A binder to this site on a stress-response A/B barrel domain-containing protein from Ignavibacteria faces a mixed chemical problem. Helices and strands present aromatic and aliphatic side chains among polar and charged ones, so nonpolar surface must be covered without stranding charges or hydrogen-bonding groups. The binder is a 120-residue nanobody (VHH).

Target sequence, possibly one domain of the protein: MYKILLMIKETANEEILNSLRDNVLIHLEKALDRKILLGTIDGAKLNDDPYNRVCEIEFSSKYEMDKLLASPEGKSFNRNLTSYFQHISIFFIDYGE

Starting nanobody sequence: QVKLQQSGGGLVQPGGSLRLSCAASESVSSLSLFGWYRQAPGNQRELVATILGRIMINYADSVKGRFTISRDNAKNTVYLQMNNLEPGDTAVYYCNLQEKDRSGDTDSYWGQGTQVTVSS

Computed backbone of the complex, before any changes:
């Protein structure tokens, strides 16, 4: 199992969040043919972290992620995501296979 | 304070090749974002290529298939291999590094720029 984890900073206002959905996440939704949920981190900021929202994208393997990112929609996701780098932290997580 | 030192560039004939280098003065995170940008006289600075970690690589449509971005994490260096150069590639090329600090804030650093001139 392999994941992309997007942590979204609390400084990302509603306009930025809508733009991220409309210009970045929509491309993954099209490529995966499923809705991608943007979670709100519930509860206290125990570590005073700057993030208040999270998005998780799961793949069965790194190979499946790489294949999706090479698709036309995956390339659009990749290209558009870089414009939001100041508002997000992105992690690539390998759960082992 | 990270400093970016660029090297490479120069004058080349159409169809020629050049390799640009950009070295960071300090170790950079494997999750940092390196980019190459260019600016021709009278134009806005435009994105050429980006590399996030070693996984997410993007190119402007105008350079796809001709340019290759890569990074050497041991040397804290990003490269731009430019093949089949055209007069329209003439510009000052800048490298950019965006790095997260421990608070998740983004610091942005720019190299000094290097001239690439494609003419006969």
């Amino acid at each position: 199992m392999y994941k992309i984890l997007l942590m979204i900073k609390e400084t990302a206002n509603e306009e930025i969040l809508n733009s991220l959905r409309d210009n970045v996440l929509i491309h993954l939704e099209k490529a995966l043919d499923r809705k991608i949920l943007l979670g709100t981190i519930d509860g206290a900021k125990l570590n005073d972290d700057p993030y208040n929202r999270v998005c998780e994208i799961e793949f069965s393997s790194k190979y499946e992620m790489d294949k999706l990112l090479a698709s036309p929609e995956g390339k659009s996701f990749n290209r558009n995501l870089t414009s939001y780098f100041q508002h997000i932290s992105i992690f690539f997580i390998d759960y082992g296979e | 304070q990270v400093k970016l030192q660029q090297s490479g560039g120069g004058l080349v004939q159409p169809g020629g090749s050049l390799r640009l280098s950009c070295a960071a003065s300090e170790s950079v995170s494997s999750l940092s974002l390196f980019g190459w940008y260019r600016q021709a006289p009278g134009n806005q600075r435009e994105l050429v290529a980006t590399i996030l970690g070693r996984i997410m690589i993007n190119y402007a449509d105008s350079v796809k298939g001709r340019f290759t971005i890569s990074r050497d994490n041991a040397k804290n260096t990003v490269y731009l291999q430019m093949n089949n150069l055209e007069p329209g590639d003439t510009a000052v090329y800048y490298c950019n590094l965006q790095e997260k600090d421990r608070s998740g804030d983004t610091d942005s650093y720019w190299g000094q720029g290097t001239q690439v001139t494609v003419s006969s």

All structures and binding effects are computed, and none has been tested experimentally. Residues are numbered sequentially along each chain, without an antibody numbering scheme. Each variant is built on and compared with the reference, the best design so far.

## Variant 1: Ser103Arg

Ser103 lies in CDR3 and has no assignable contacts, because the starting design cannot be placed reliably on the target. The variant ranks higher and becomes the reference. Arg103 forms a backbone hydrogen bond to target Lys9, which does not itself explain why arginine helps.

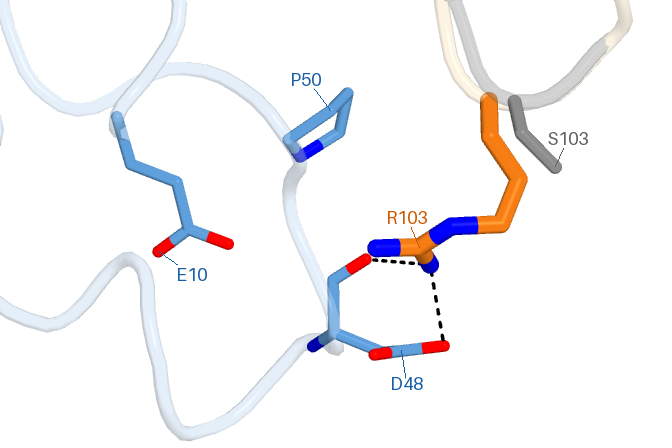
Ser103Arg near target Glu10, Asp48 and Pro50, with the old side chain gray, the new one orange and target residues blue. These views use one predicted model apiece and draw its polar contacts as dashes; the text follows the consensus of the predictions, so the two can differ.

## Variant 2: Leu31Ser + Leu52Ile

Leu31 in CDR1 rests against target Phe91, and Leu52 in CDR2 against target Phe85 and Ile90. Predicted affinity rises, and both edits are carried forward. Ser31 hydrogen-bonds to the backbone of target Ile90, while Ile52 keeps leucine's partners. Binder Met56 and Arg103 gain packing on target Ile4 and Pro50, respectively, although Ile57, Lys100 and Gly104 lose contacts. A hydroxyl plausibly suits the exposed strand backbone, but neither edit can be credited alone.

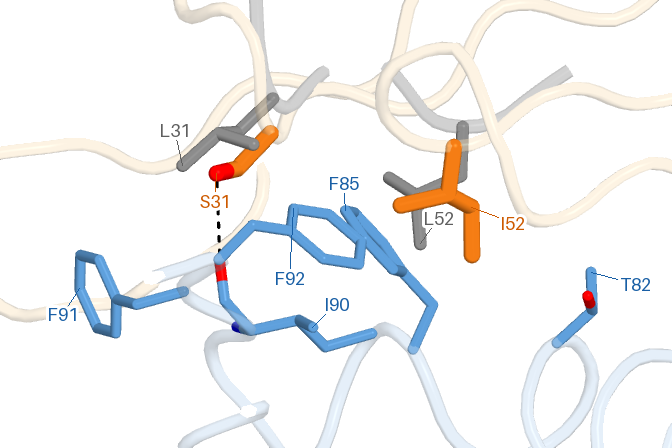
Leu31Ser + Leu52Ile with target Thr82, Phe85, Ile90, Phe91 and Phe92.

## Variant 3: Gln98Leu

Gln98 in CDR3 lies against target Phe85. The predicted effect is neutral, so the reference stands. Leu98 touches the same ring, suggesting that extra hydrophobicity adds little. Binder Ile57 and Asn58 gain hydrogen bonds to target Asn78, while Met56 leaves target Ile4.

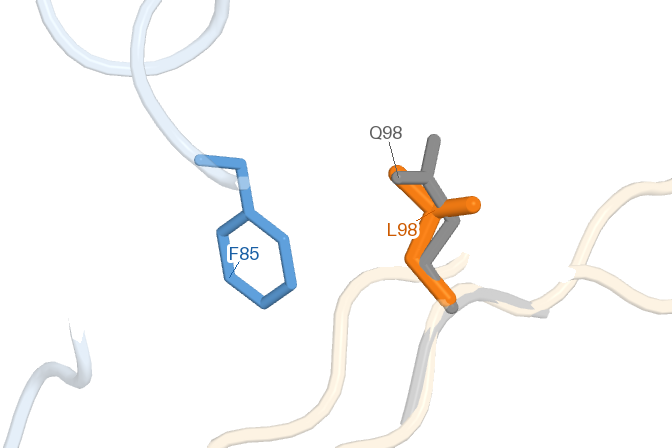
Gln98Leu beside target Phe85.

## Variant 4: Ile57Met + Arg103Tyr

Ile57 in CDR2 only grazes target Asn78. Arg103 hydrogen-bonds to target Lys9, engages Asp48 through a salt bridge and a hydrogen bond to its backbone, and packs against Pro50. The calculation disfavors the pair. Met57 remains marginal, and Tyr103 merely brushes target Lys9 and Pro50, although binder Gly104 regains a backbone bond to Lys9. Losing the cation beside the acidic loop is a likely cost, though not an isolated one.

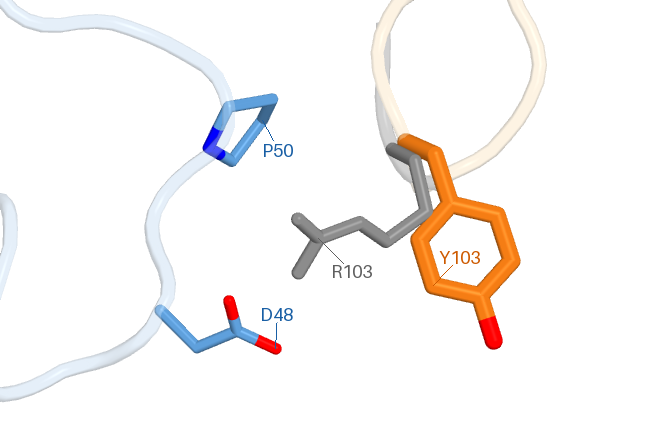
Arg103Tyr with target Asp48 and Pro50.

## Variant 5: Thr106Ala

Thr106 in CDR3 packs against target Phe85. The variant scores below the reference. Ala106 still reaches the ring, and binder Met56 loses target Ile4. The smaller side chain may cover Phe85 less fully, but the contacts offer no clear explanation.

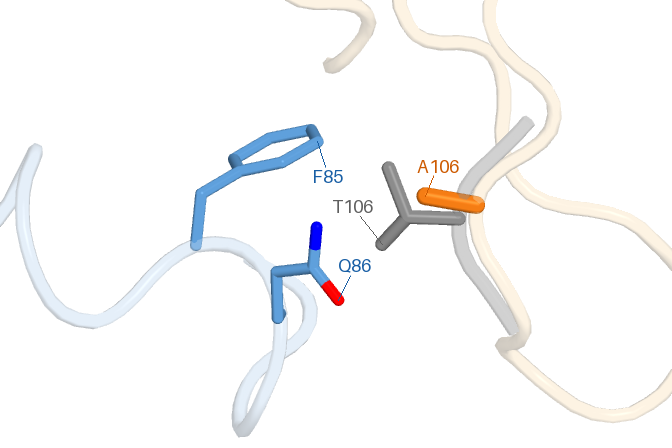
Thr106Ala beside target Phe85 and Gln86.

## Variant 6: Ile52Val + Asp105Ala

Ile52 covers target Phe85 and Ile90, and Asp105 in CDR3 forms a salt bridge with target Lys9. Predicted affinity falls sharply, and no reliable complex is obtained. Trimming a hydrophobic contact and removing a charge could each contribute.

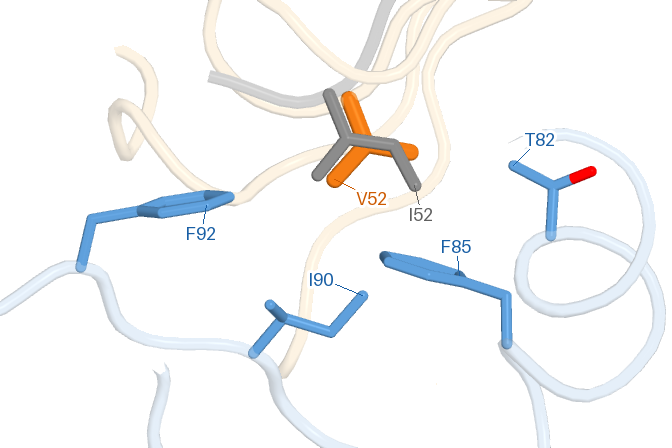
Ile52Val with target Thr82, Phe85, Ile90 and Phe92.

## Variant 7: Ile55Ser

Ile55 in CDR2 contacts target Met65 and Phe92. This edit is favored by the calculation and enters the reference. Ser55 hydrogen-bonds to target Asp66, binder Ser31 gains packing on target Phe92, and the Ile57 backbone bonds to target Asn78. A small hydroxyl side chain probably satisfies the carboxylate while letting the loop settle against the helices.

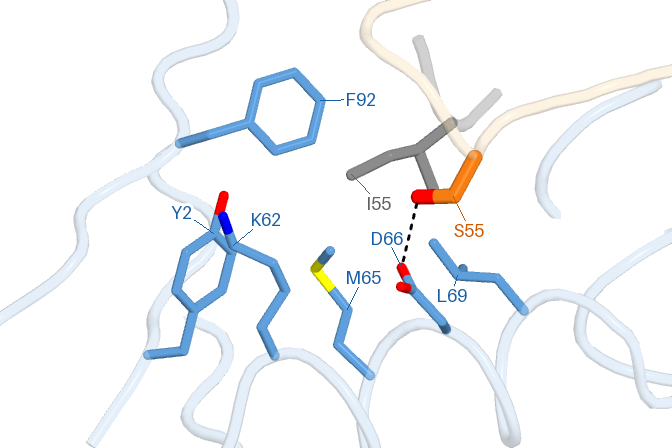
Ile55Ser with target Lys62, Met65, Asp66, Leu69 and Phe92.

## Variant 8: Asp105Gly

Asp105 pairs with the positive charge of target Lys9. The predicted effect is strongly negative. Gly105 hardly reaches the lysine, and binder Arg103 loses its hydrogen bonds to target Lys9 and Asp48. New packing of binder Met56 on target Ile90 does not compensate. The salt bridge appears to hold this part of CDR3 in place, and glycine may loosen the loop further.

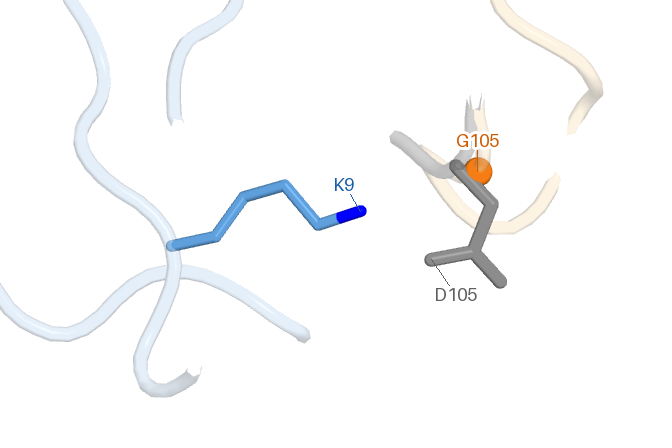
Asp105Gly beside target Lys9.

## Variant 9: Ser55Thr

Ser55 donates a hydrogen bond to target Asp66. With threonine, the design ranks lower. Thr55 only skims target Met65, Asp66, Leu69 and Asn78, and the binder's Ile57 backbone loses its bond to Asn78. The added methyl group may keep the hydroxyl from reaching the required geometry.

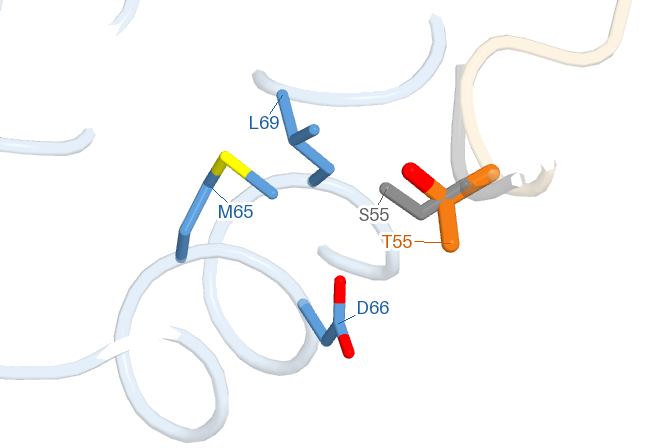
Ser55Thr with target Met65, Asp66 and Leu69.

## Variant 10: Gln98Asn

Gln98 borders target Phe85. Predicted affinity is essentially unchanged, and glutamine stays. Asn98 preserves the contact, while binder Leu33 loses target Thr82. Taken with the leucine result, this suggests tolerance of modest changes in length and polarity.

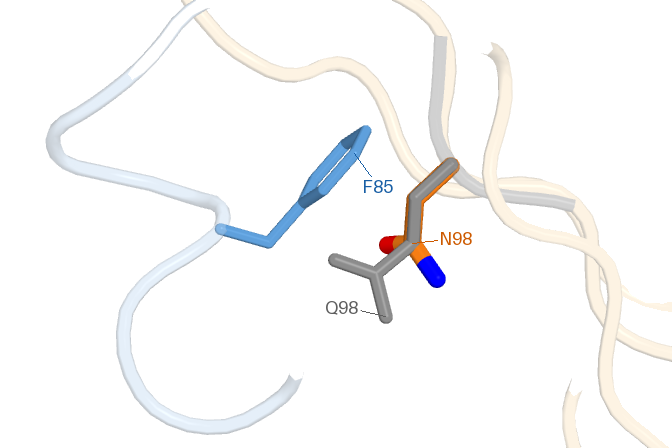
Gln98Asn beside target Phe85.

## Variant 11: Met56Thr

Met56 in CDR2 nestles among target Ile4, Phe77, Asn78, Leu81 and Phe92. The edit is disfavored by the calculation. Thr56 retains only Asn78, while binder Ser31 and Ile52 lose their packing on target Phe92 and Ile90, respectively. A short, polar branch probably cannot fill the largely nonpolar pocket reached by flexible methionine.

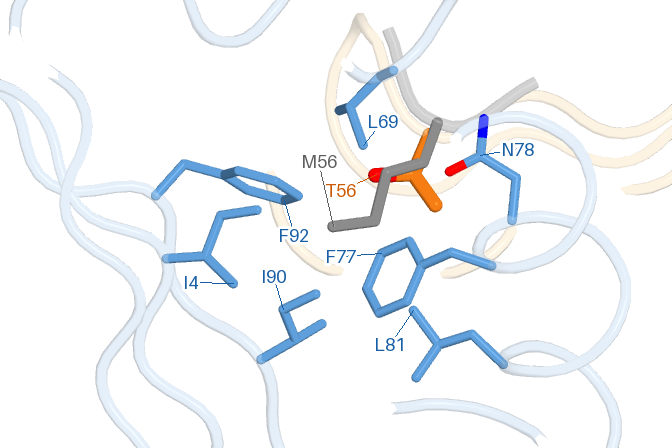
Met56Thr with target Ile4, Leu69, Phe77, Asn78, Leu81, Ile90 and Phe92.

## Variant 12: Ser55Pro + Thr106Val

Ser55 hydrogen-bonds to target Asp66, and Thr106 touches target Phe85. The variant scores far below the reference, and its placement on the target is uncertain. Proline removes a hydroxyl and constrains the backbone, while valine keeps threonine's shape without its hydroxyl. Either could be responsible.

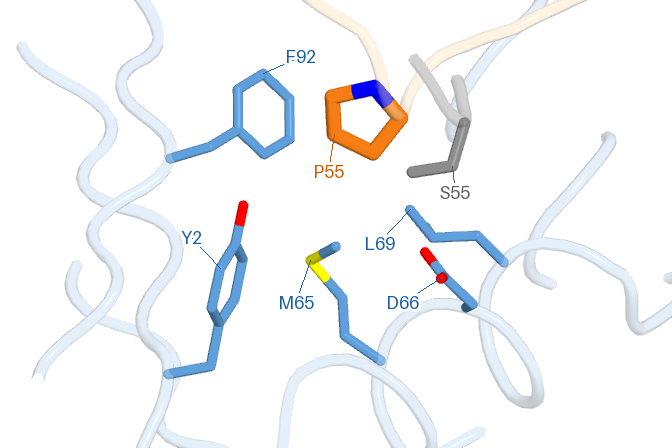
Ser55Pro with target Met65, Asp66, Leu69 and Phe92.

## Variant 13: Arg54Asp

Arg54 in CDR2 forms a salt bridge with target Asp66 but sits near the like charge of target Lys62. The charge reversal ranks level with the reference and is not kept. Asp54 pairs with Lys62 and now lies near Asp66, apparently exchanging one balance of attraction and repulsion for another.

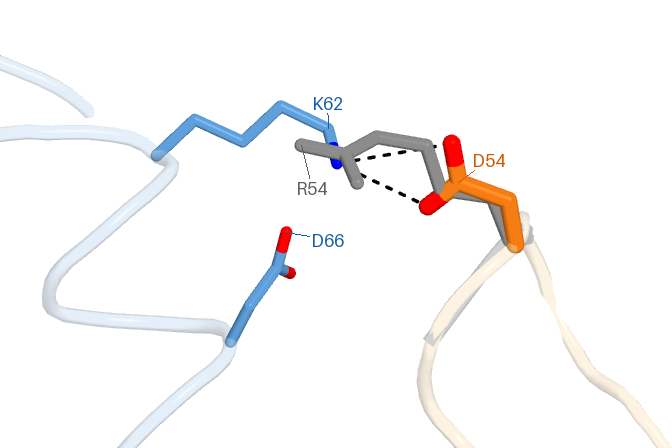
Arg54Asp with target Lys62 and Asp66.

## Variant 14: Gly53Ser + Arg54Lys

Gly53 in CDR2 lightly touches target Phe92, and Arg54 lies by target Lys62 and Asp66. A large fall in predicted affinity follows. Ser53 still only grazes Phe92, and Lys54 finds no stable partner. Binder Ser31, Ile52 and Met56 all lose packing, although Asn58 gains a bond to the backbone of target Arg79. Since position 54 tolerates charge reversal, distortion of the loop on replacing glycine is a plausible but unproven cause.

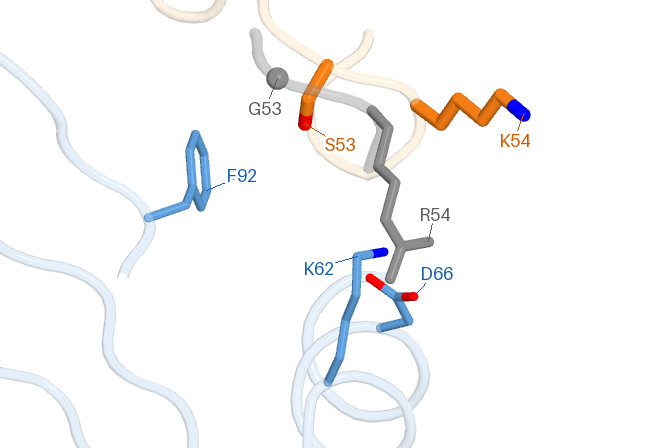
Gly53Ser + Arg54Lys with target Lys62, Asp66 and Phe92.

## Variant 15: Arg103Pro + Thr106Val

Arg103 contacts target Lys9, Asp48 and Pro50, while Thr106 meets target Phe85. The calculation strongly disfavors the combination and yields no dependable binding mode. Proline lacks both arginine's charge and a backbone NH, which could disrupt CDR3. However, Thr106Val also appears in variant 12 and may contribute to both outcomes.

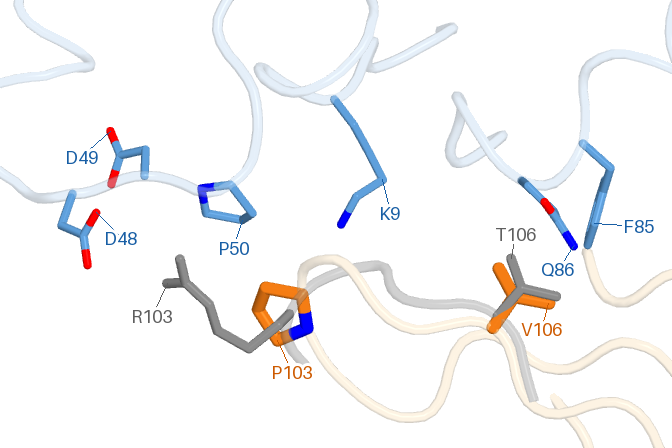
Arg103Pro + Thr106Val laid onto the reference pose, with target Lys9, Asp48, Asp49, Pro50, Phe85 and Gln86.

## Variant 16: Asp105Ser

Asp105 supplies the countercharge to target Lys9. The predicted effect is negative, though less so than with glycine. Ser105 makes only glancing contact, and the binder's Arg103 backbone loses its bond to Lys9. A neutral hydroxyl seems unable to replace the carboxylate.

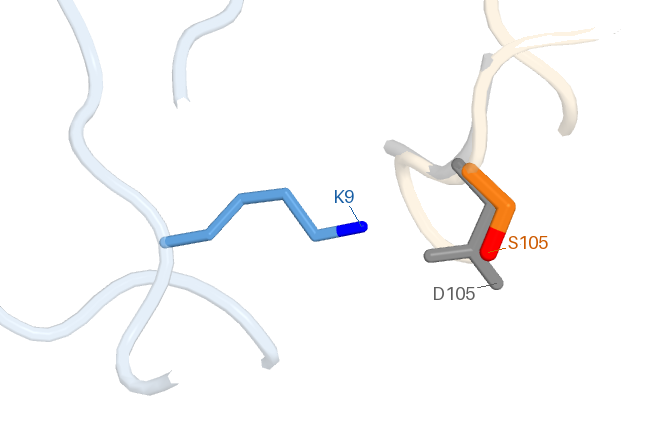
Asp105Ser beside target Lys9.

## Variant 17: Ser55Leu

The Ser55 hydroxyl engages target Asp66. Leucine scores below the reference. Leu55 presses against the carboxylate without a hydrogen bond, binder Ile57 loses its bond to target Asn78, and binder Thr50 replaces Leu33 against target Thr82. As with isoleucine and threonine, extra bulk here probably hinders the loop's seating.

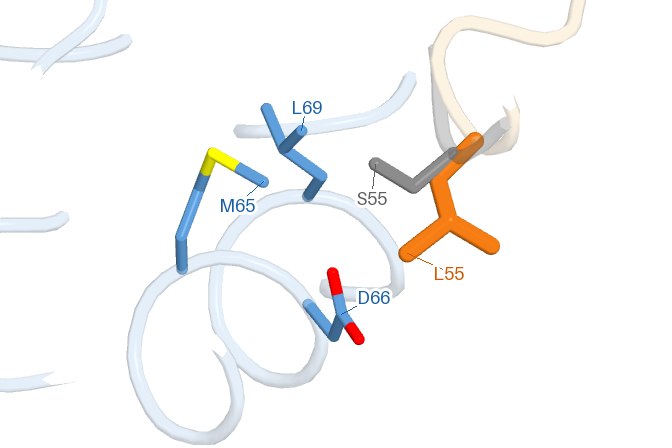
Ser55Leu with target Met65, Asp66 and Leu69.

## Resulting design and site requirements

The best design overall is variant 7, which carries Leu31Ser + Leu52Ile + Ile55Ser + Ser103Arg. It ranks far above the start, and its interface is modeled with confidence.

Final nanobody sequence: QVKLQQSGGGLVQPGGSLRLSCAASESVSSSSLFGWYRQAPGNQRELVATIIGRSMINYADSVKGRFTISRDNAKNTVYLQMNNLEPGDTAVYYCNLQEKDRRGDTDSYWGQGTQVTVSS

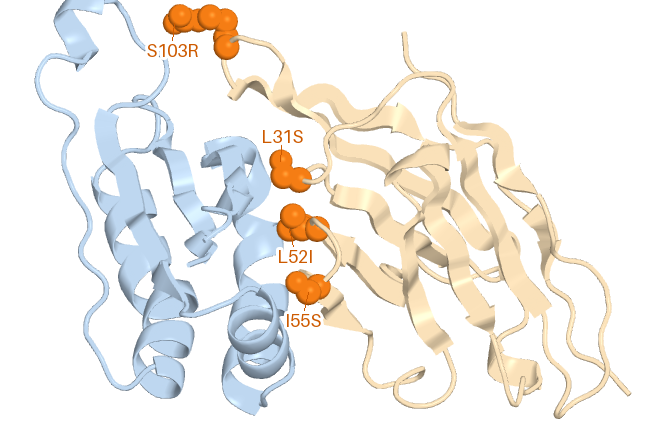
The final complex, with the target pale blue, the binder pale orange and side chains that differ from the start as orange spheres.

The predictions favor a nonpolar center held by specific polar contacts. Binder position 56 calls for a long hydrophobic side chain in the pocket lined by target Ile4, Phe77, Leu81 and Phe92. Binder Ile52 covers target Phe85, Ile90 and Phe92, while Leu33, Gln98, Lys100 and Thr106 also surround Phe85. Threonine is preferred to alanine at 106.

Among the polar contacts, the calculations favor a carboxylate at binder position 105 for target Lys9, arginine at 103 beside the target's Asp48 loop, and a small hydroxyl at 55 for target Asp66. Binder Ser31 bonds to the target's strand backbone, although its benefit is seen only together with Leu52Ile. Position 98 accepts glutamine, leucine or asparagine, and 54 accepts arginine or aspartate.

The predictions argue against neutralizing binder position 105, shortening 56 or enlarging 55. Proline at 55 or 103, valine at 52 or 106, tyrosine at 103 and replacement of Gly53 also warrant caution, although each is seen only alongside another edit.